Interviewer: This site on a PadR family transcriptional regulator mixes exposed tyrosines with acidic and basic side chains and a proline-containing loop. How does a minibinder cover those rings while accommodating the charges? Here are the sequences.

Target: MKGKDVILGLLLEMPRTGYEIHEMFQTVFSHFFSGGYGMIYPTLKKLESTGEVRKEVVIQEGKPNKNIYHITKKGRQAFKNYLQTEIGDDVFQSEFLVRLYFGSHVNDELLNIWLMEEKERIEEKIRKLKRVDRKWSCNMTQTQKISFDFGMSMYQAQLEVVKKYSVGNVSDE

Starting binder: GPESRRPFTPEELAEFARILAALVEGGREFPERRDAFVDMFDYLSDAVEAIDRLGVAAFFRRLATPELRDVPEFVEAQLAQ

A model of the two together, with the target as the first chain:
């Protein structure tokens, strides 16, 4: 899966501004796509150059130009072809889990800091998904709901483990 | 080609991406100012296609007007932590 595939899927649903595309990666896609913002701009330029996306420039008086991106027939075909490929394995890398693996090399104070920061990070991810759920829940397709439920369950399970081993909860099994 | 421009360096692309991400966050955190964050996003995105030797951060701040000063200030705070 490449960043272009996600962008084409977003534009298949509706035309979107650059701001709206970036916003979707921060909100709706945050639990399953970790591509940095650095890929969006170059990917949109590439998709334009290949004719998979068309940029509509809306000139506004007293405001900057607004770029609205549209998927083309070529882009729709590319996305449909992508959906016919096998689902690849997830790429998983966690600095937190690496730190924990080597945690016997640090004192308990530092370890507790790592646990507390990860707990807060996971809690923020859960809050963000809950906000997405409230905004979009009546408009989600069934498969979008499965994706959302998968992400929420994943974060809740991670939070449960971090809380179990946090100072003040150590004797909880 | 008809217009000449330089591609971003990796540092410039990373800085551009961080500033755009902070603009989106600002529009979400302050819905009453969303249009200002969107306008600044669009100013920066449109102007970047015209190559400039200035760093992205310096160019971003030169686009700010008195009416939009709160937008660069939020972004700087977000990038600091």
């Amino acid at each position: 899966m490449k960043g272009k595939d996600v962008i084409l899927g977003l534009l298949l649903e509706m035309p979107r501004t650059g701001y709206e595309i970036h916003e979707m990666f921060q909100t709706v896609f945050s639990h399953f796509f970790s591509g940095g913002y650095g890929m969006i701009y170059p990917t949109l330029k590439k998709l334009e150059s290949t004719g998979e996306v068309r940029k509509e420039v809306v000139i506004q008086e007293g405001k900057p130009n607004k770029n609205i991106y549209h998927i083309t027939k070529k882009g729709r075909q590319a996305f449909k072809n992508y959906l016919q490929t096998e689902i690849g394995d997830d790429v998983f890398q966690s600095e937190f889990l690496v730190r924990l693996y080597f945690g016997s090399h640090v004192n308990d104070e530092l370890l507790n800091i790592w646990l507390m920061e990860e707990k807060e990070r996971i809690e923020e991810k859960i809050r963000k998904l809950k906000r997405v759920d409230r905004k979009w829940s009546c408009n989600m397709t069934q498969t979008q709901k499965i994706s959302f439920d998968f992400g929420m369950s994943m974060y809740q399970a991670q939070l449960e483990v971090v809380k179990k081993y946090s100072v003040g909860n150590v004797s909880d099994e | 080609g008809p217009e000449s421009r330089r591609p971003f360096t990796p540092e410039e692309l990373a800085e551009f991406a961080r500033i755009l991400a902070a603009l989106v966050e600002g529009g979400r955190e302050f819905p009453e100012r969303r249009d200002a964050f969107v306008d600044m996003f669009d100013y920066l995105s449109d102007a970047v296609e015209a190559i400039d030797r200035l760093g992205v951060a310096a160019f971003f701040r030169r686009l700010a007007t008195p009416e939009l000063r709160d937008v660069p200030e939020f972004v700087e705070a977000q990038l600091a932590q």

Designer: It needs to match both shape and polarity. All structures and outcomes here are computed, not measured, with binding changes reflecting how a structure prediction model rates each variant's interface.

Interviewer: What happens with F41V, Y43F and E49K?

Designer: The candidate ranks far lower, with no reliable placement. In the parent, second-helix Phe41 rests against target Gly18, Tyr19 and His22, Tyr43 meets target Pro64, and Glu49 has no consistent partner. Valine may underfill the phenylalanine's space, but the mutations aren't separated.

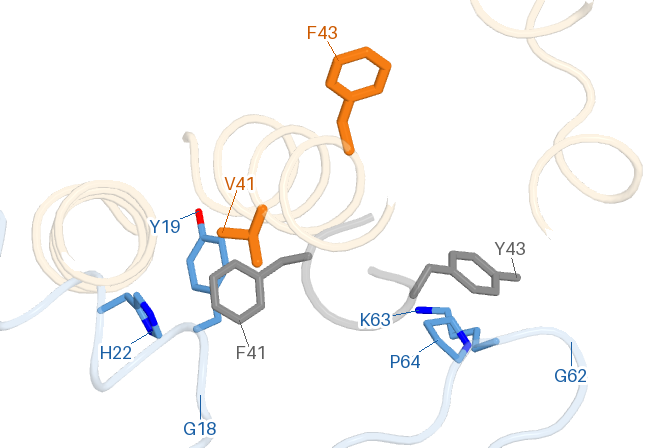
F41V and Y43F overlaid on the parent's pose near target Tyr19, His22 and Pro64, with old side chains gray, new ones orange and target residues blue. Each close-up shows one of several predicted models, with close polar atoms joined by dashes; the text counts only contacts that most of the models share.

Interviewer: And F8Y, L13I and R28F?

Designer: They are predicted to bind much worse, leaving the docking uncertain. Binder Phe8 and Leu13 only graze the target. First-helix Arg28 lies against target Thr27, near Arg131, a polar setting that may not suit a ring.

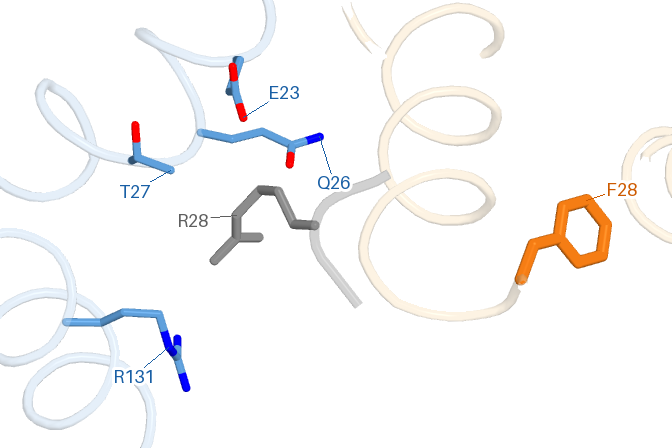
R28F overlaid on the parent's pose near target Glu23, Thr27 and Arg131.

Interviewer: What about R5Q, V38W and E49F?

Designer: These are expected to reduce affinity sharply, and no dependable complex emerges. Of the original residues, only Val38 holds a steady contact, with target Tyr19. Tryptophan could be too bulky there.

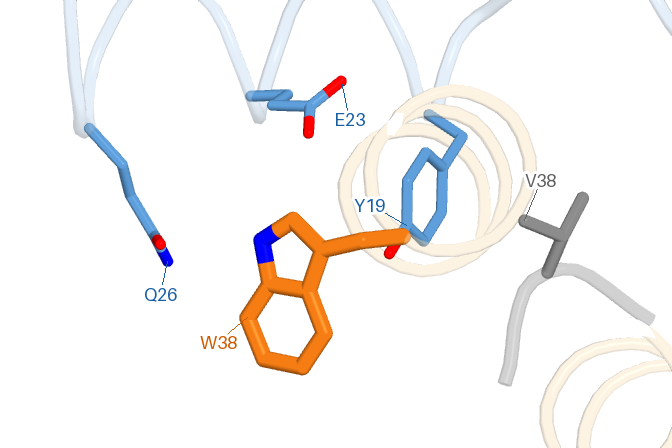
V38W overlaid on the parent's pose beside target Tyr19.

Interviewer: How do F8R, A17Q and R34H fare?

Designer: Far lower in rank, with the binder's position unresolved. Phe8 and Ala17 are marginal contacts, but Arg34 leans on target Tyr19 and forms a salt bridge with Glu23. Histidine, shorter and mostly neutral, probably cannot replace that.

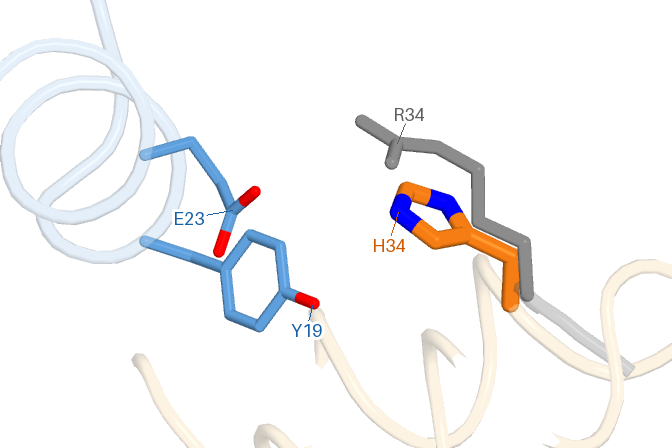
R34H with target Tyr19 and Glu23.

Interviewer: Take F8I, Y43F and V48R.

Designer: The prediction is a greatly destabilized complex of uncertain geometry. Binder Tyr43 loses its hydroxyl beside target Pro64, while Phe8 and Val48 only brush target Tyr41 in the parent. Those contacts don't reveal the cause.

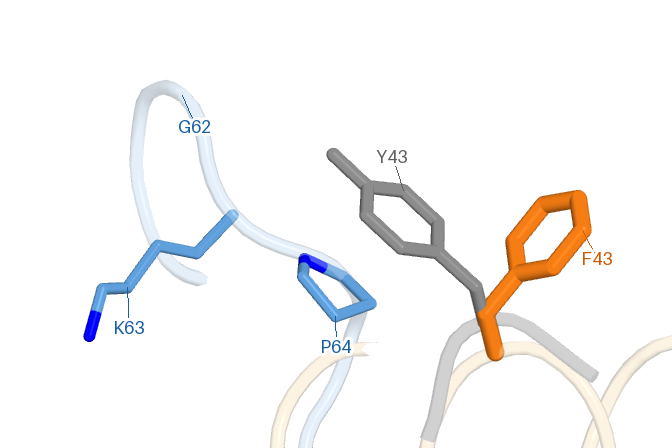
Y43F overlaid on the parent's pose near target Lys63 and Pro64.

Interviewer: What do D39L and D46Q do?

Designer: The candidate ranks much lower and can't be placed reliably. Binder Asp39 pairs with target Lys63 and touches Pro64, while Asp46 skims target Asn65. Leucine cannot keep the salt bridge, which may contribute.

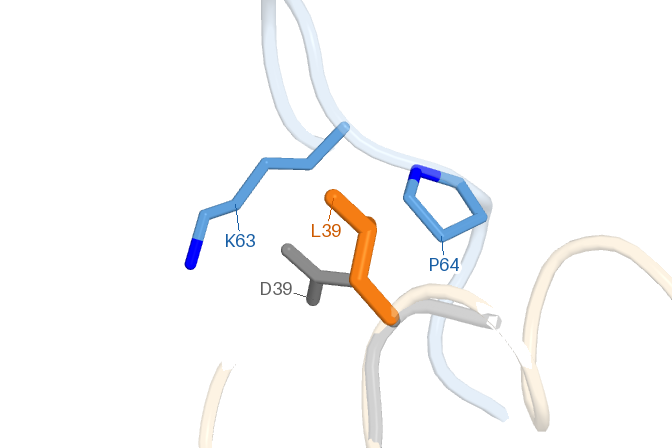
D39L overlaid on the parent's pose by target Lys63 and Pro64.

Interviewer: And A21I, D42N and Y43F?

Designer: Predicted binding is far worse, with no trustworthy arrangement. Binder Ala21 sits against target Tyr37 and hydrogen-bonds through its backbone to Gln26, so isoleucine might crowd it. Asp42 and Tyr43 both meet target Pro64, making blame hard to assign.

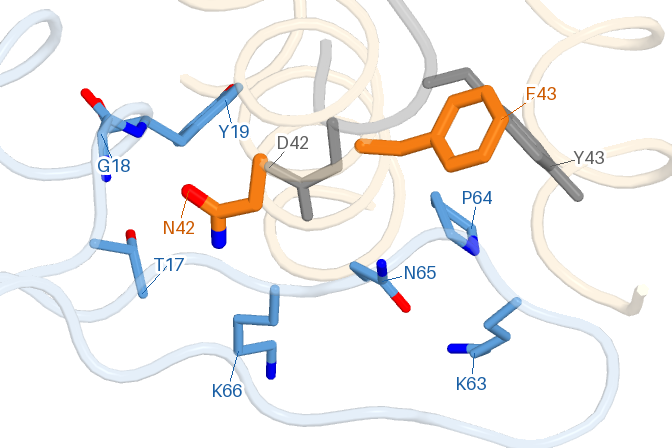
D42N and Y43F overlaid on the parent's pose around target Lys63, Pro64 and Lys66.

Interviewer: What about I51T with E76Q?

Designer: This pair is predicted to bind better and becomes the parent. Neither the loop position, 51, nor the fourth-helix position, 76, steadily contacts the target before or after. Elsewhere, Asp46 gains a hydrogen bond to target Asn67, and Val48 settles against target Tyr37, so the effect seems indirect.

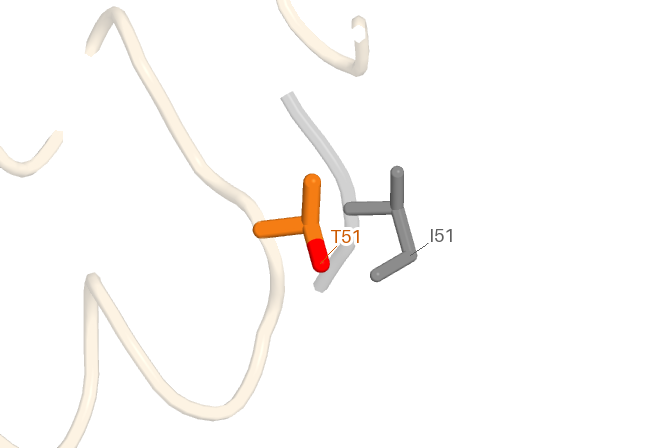
I51T, with no target residue close enough to draw.

Interviewer: How does R28N do alone?

Designer: It is expected to enhance affinity and is carried forward. Arginine lay against target Glu23 and Thr27 but near the positive Arg131, and asparagine just skirts them. Binder Glu25 gains a salt bridge with target Lys128, though Glu29 approaches target Glu124. Relief of repulsion and the new bridge may both help.

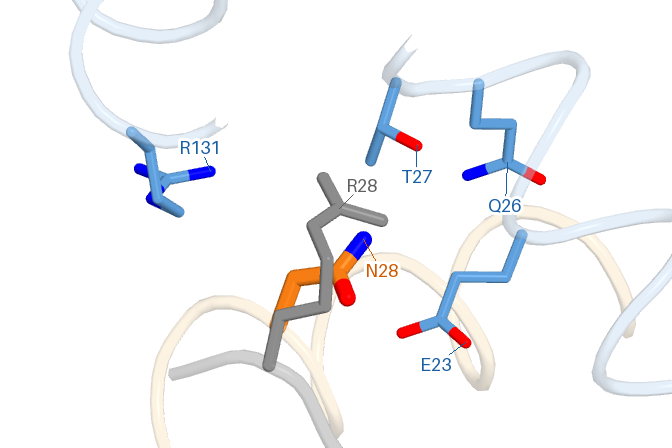
R28N near target Glu23, Thr27 and Arg131.

Interviewer: And D46N?

Designer: It is predicted to destabilize the complex severely, leaving no convincing fit. Binder Asp46 was hydrogen-bonded to target Asn67. Asparagine can hydrogen-bond too, so that contact doesn't explain the drop.

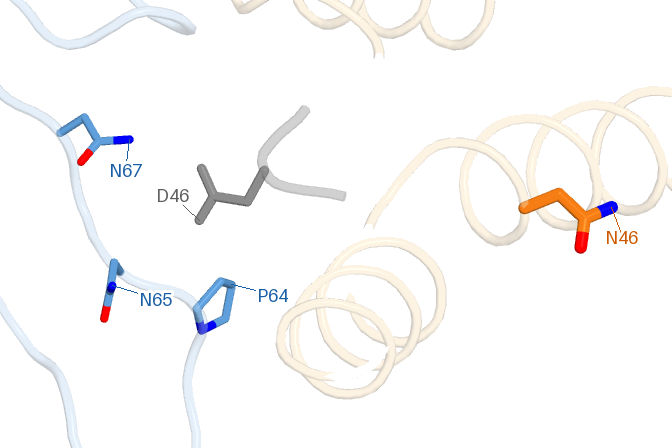
D46N overlaid on the parent's pose by target Asn65 and Asn67.

Interviewer: What happens with E15F, N28R and P72Q?

Designer: They rank far lower. Arg28 returns to target Glu23 and Thr27, now near both Lys128 and Arg131. Binder Glu25 loses its salt bridge, although repulsions with target Glu124 also vanish. Positions 15 and 72 stay out of steady contact, and no single mutation is isolated.

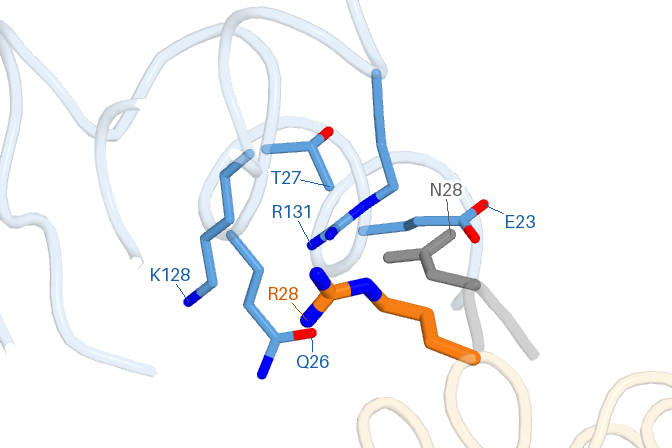
N28R among target Glu23, Thr27, Lys128 and Arg131.

Interviewer: Take A21L, G27V and D46Q.

Designer: Expected affinity falls steeply, and the binding mode is unclear. Larger side chains replace Ala21, bonded to target Gln26, and Gly27, which grazes target Tyr19. Glutamine also lengthens the side chain bonding to target Asn67. Crowding is plausible.

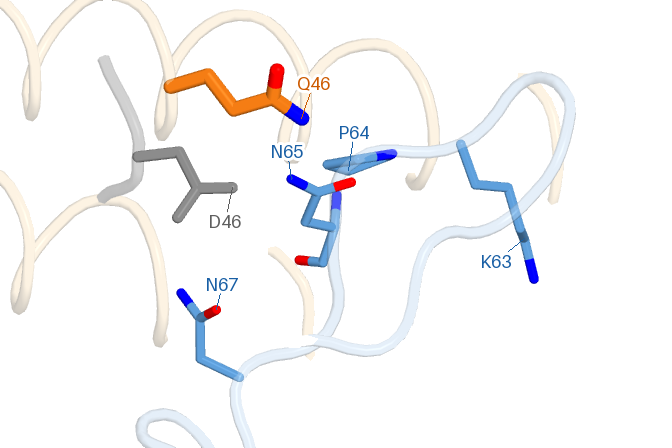
D46Q overlaid on the parent's pose near target Asn65 and Asn67.

Interviewer: What about N28R, D46N and P72Q together?

Designer: They are predicted to stabilize the complex, and this becomes the parent. Asn46 keeps the hydrogen bond to target Asn67 and adds one to Asn65's backbone, plausibly because an amide can donate. Arg28 again meets target Glu23 and Thr27, while Gln72 has no steady partner. Binder Asp39 gains contact with target Lys63 and Pro64, and Glu29 leaves target Glu124, though Glu49 nears target Glu48. Each mutation appeared in a lower-ranking candidate, so context evidently matters.

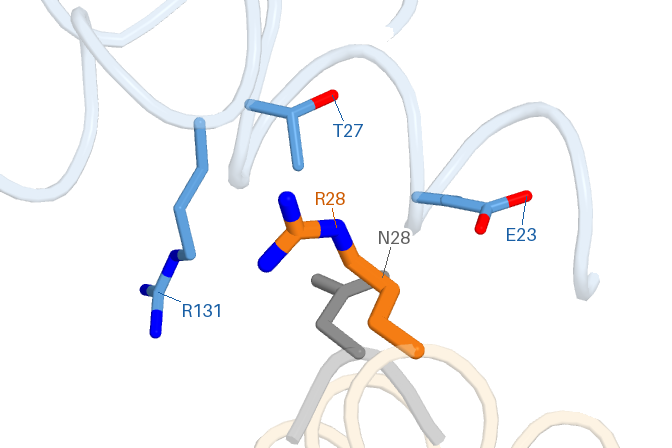
N28R with target Glu23, Thr27 and Arg131.

Interviewer: And A21E, V48T and E49Y?

Designer: That candidate is predicted to bind worse. Glu21 retains the backbone bond to target Gln26, and Thr48 still meets target Tyr37. Tyr49 keeps its hold on target Tyr41, touches Lys45 and hydrogen-bonds to Glu48, but gives up the Lys55 salt bridge. That loss, or added polarity at 21 and 48, may outweigh the gains.

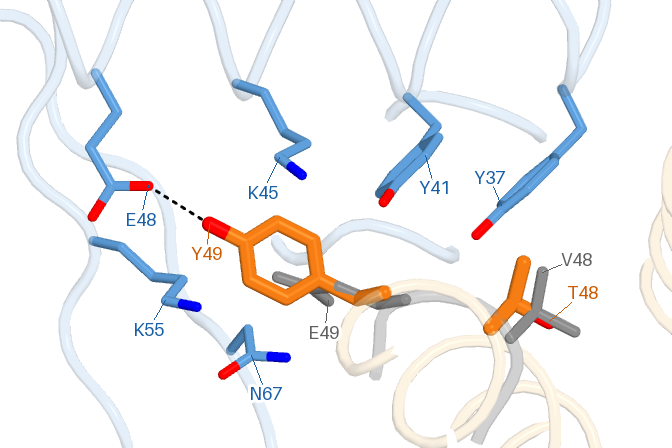
E49Y and V48T near target Tyr37, Tyr41, Glu48 and Lys55.

Interviewer: How do D42N and N46S fare?

Designer: They rank much lower. Asn42 stays on target Pro64 and adds Lys66, but Ser46 loses the hydrogen bonds to target Asn65 and Asn67. Serine is probably too short, though the lost charge at 42 could also matter.

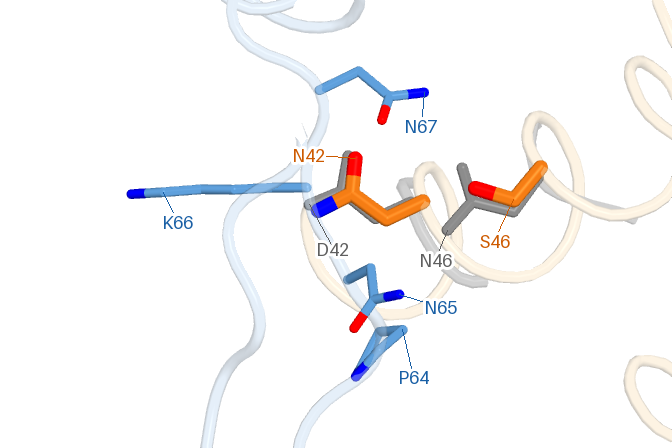
D42N and N46S along target Pro64, Asn65, Lys66 and Asn67.

Interviewer: What of V38N, D39E and D42S?

Designer: A large reduction in affinity is expected. Asn38 still meets target Tyr19, Ser42 still meets Pro64, and Glu39 even adds a salt bridge to Lys63. The contacts don't account for it, although asparagine may cover a ring less favorably than valine.

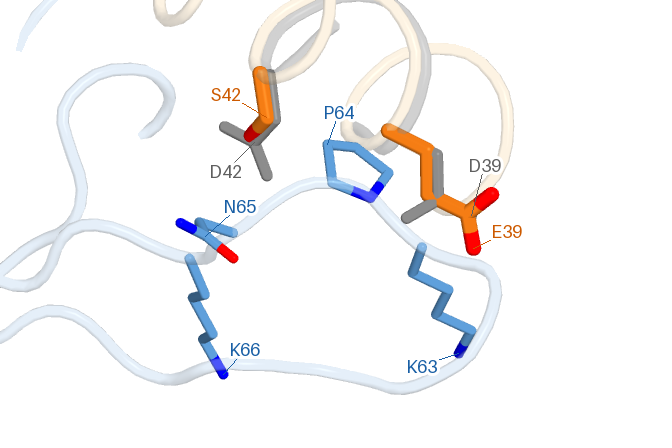
D39E and D42S beside target Lys63 and Pro64.

Interviewer: And L20F with S45M?

Designer: The ranking is essentially unchanged, so the parent stays. Phe20 rests on target Tyr37 as leucine did, and Met45 reaches that ring where serine only grazed it. Extra bulk seems tolerated here without being rewarded.

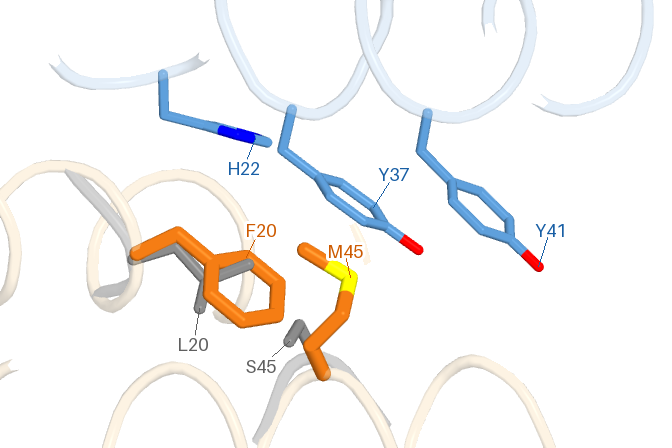
S45M and L20F near target His22, Tyr37 and Tyr41.

Interviewer: What happens with R28H, D39E and E49I?

Designer: The candidate is predicted to bind far worse. The binder shifts, and these positions lose their steady contacts: 28 with target Glu23 and Thr27, 39 with Lys63 and Pro64, and 49 with Tyr41 and Lys55. Altering such widely spaced contacts together may dislodge it.

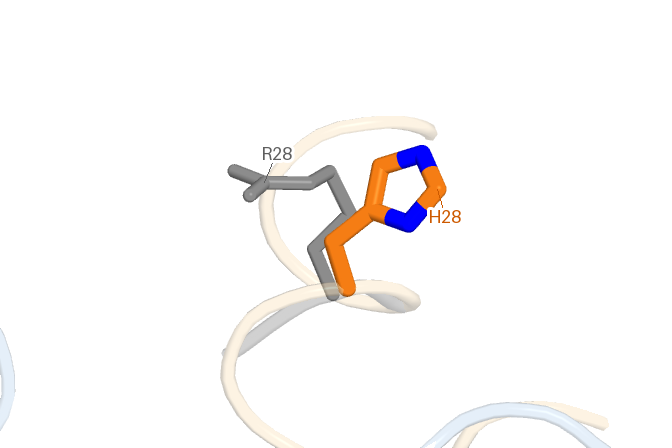
R28H with the parent overlaid on the new pose, and no target residue close enough to draw.

Interviewer: Which design is best overall?

Designer: The one carrying I51T, E76Q, D46N and P72Q, with Arg28 restored. It ranks far above the start, and its interface is confidently predicted.

Final binder: GPESRRPFTPEELAEFARILAALVEGGREFPERRDAFVDMFDYLSNAVEATDRLGVAAFFRRLATPELRDVQEFVQAQLAQ

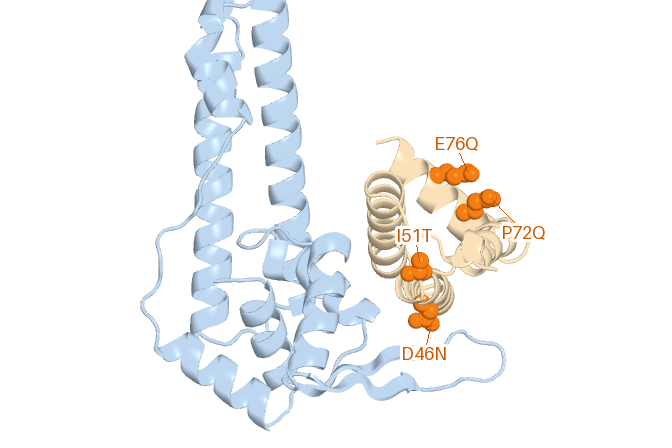
The whole final complex, with the target pale blue, the binder pale orange and side chains differing from the start as orange spheres.

Interviewer: What does this target want from a binder?

Designer: The predictions favor nonpolar cover for its rings: binder Val24, Val38 and Phe41 around target Tyr19, and Ala17, Leu20 and Val48 on Tyr37. A small residue at binder 21 seems to suit the close approach to target Gln26.

Around those, they favor complementary charges: binder Arg34 with target Glu23, Glu29 with Arg131, and Glu49 with Lys55. Along the target loop, binder Asp39, Asp42 and Tyr43 meet Pro64, and Asn46 hydrogen-bonds to Asn65 and Asn67, though that asparagine is favored only alongside Arg28 and Gln72.

They lean against added bulk at binder 21 or 38, shrinking 41 or 46, and giving up the salt bridges at 34 or 49. Those cautions come from combined mutations, so they remain inferences.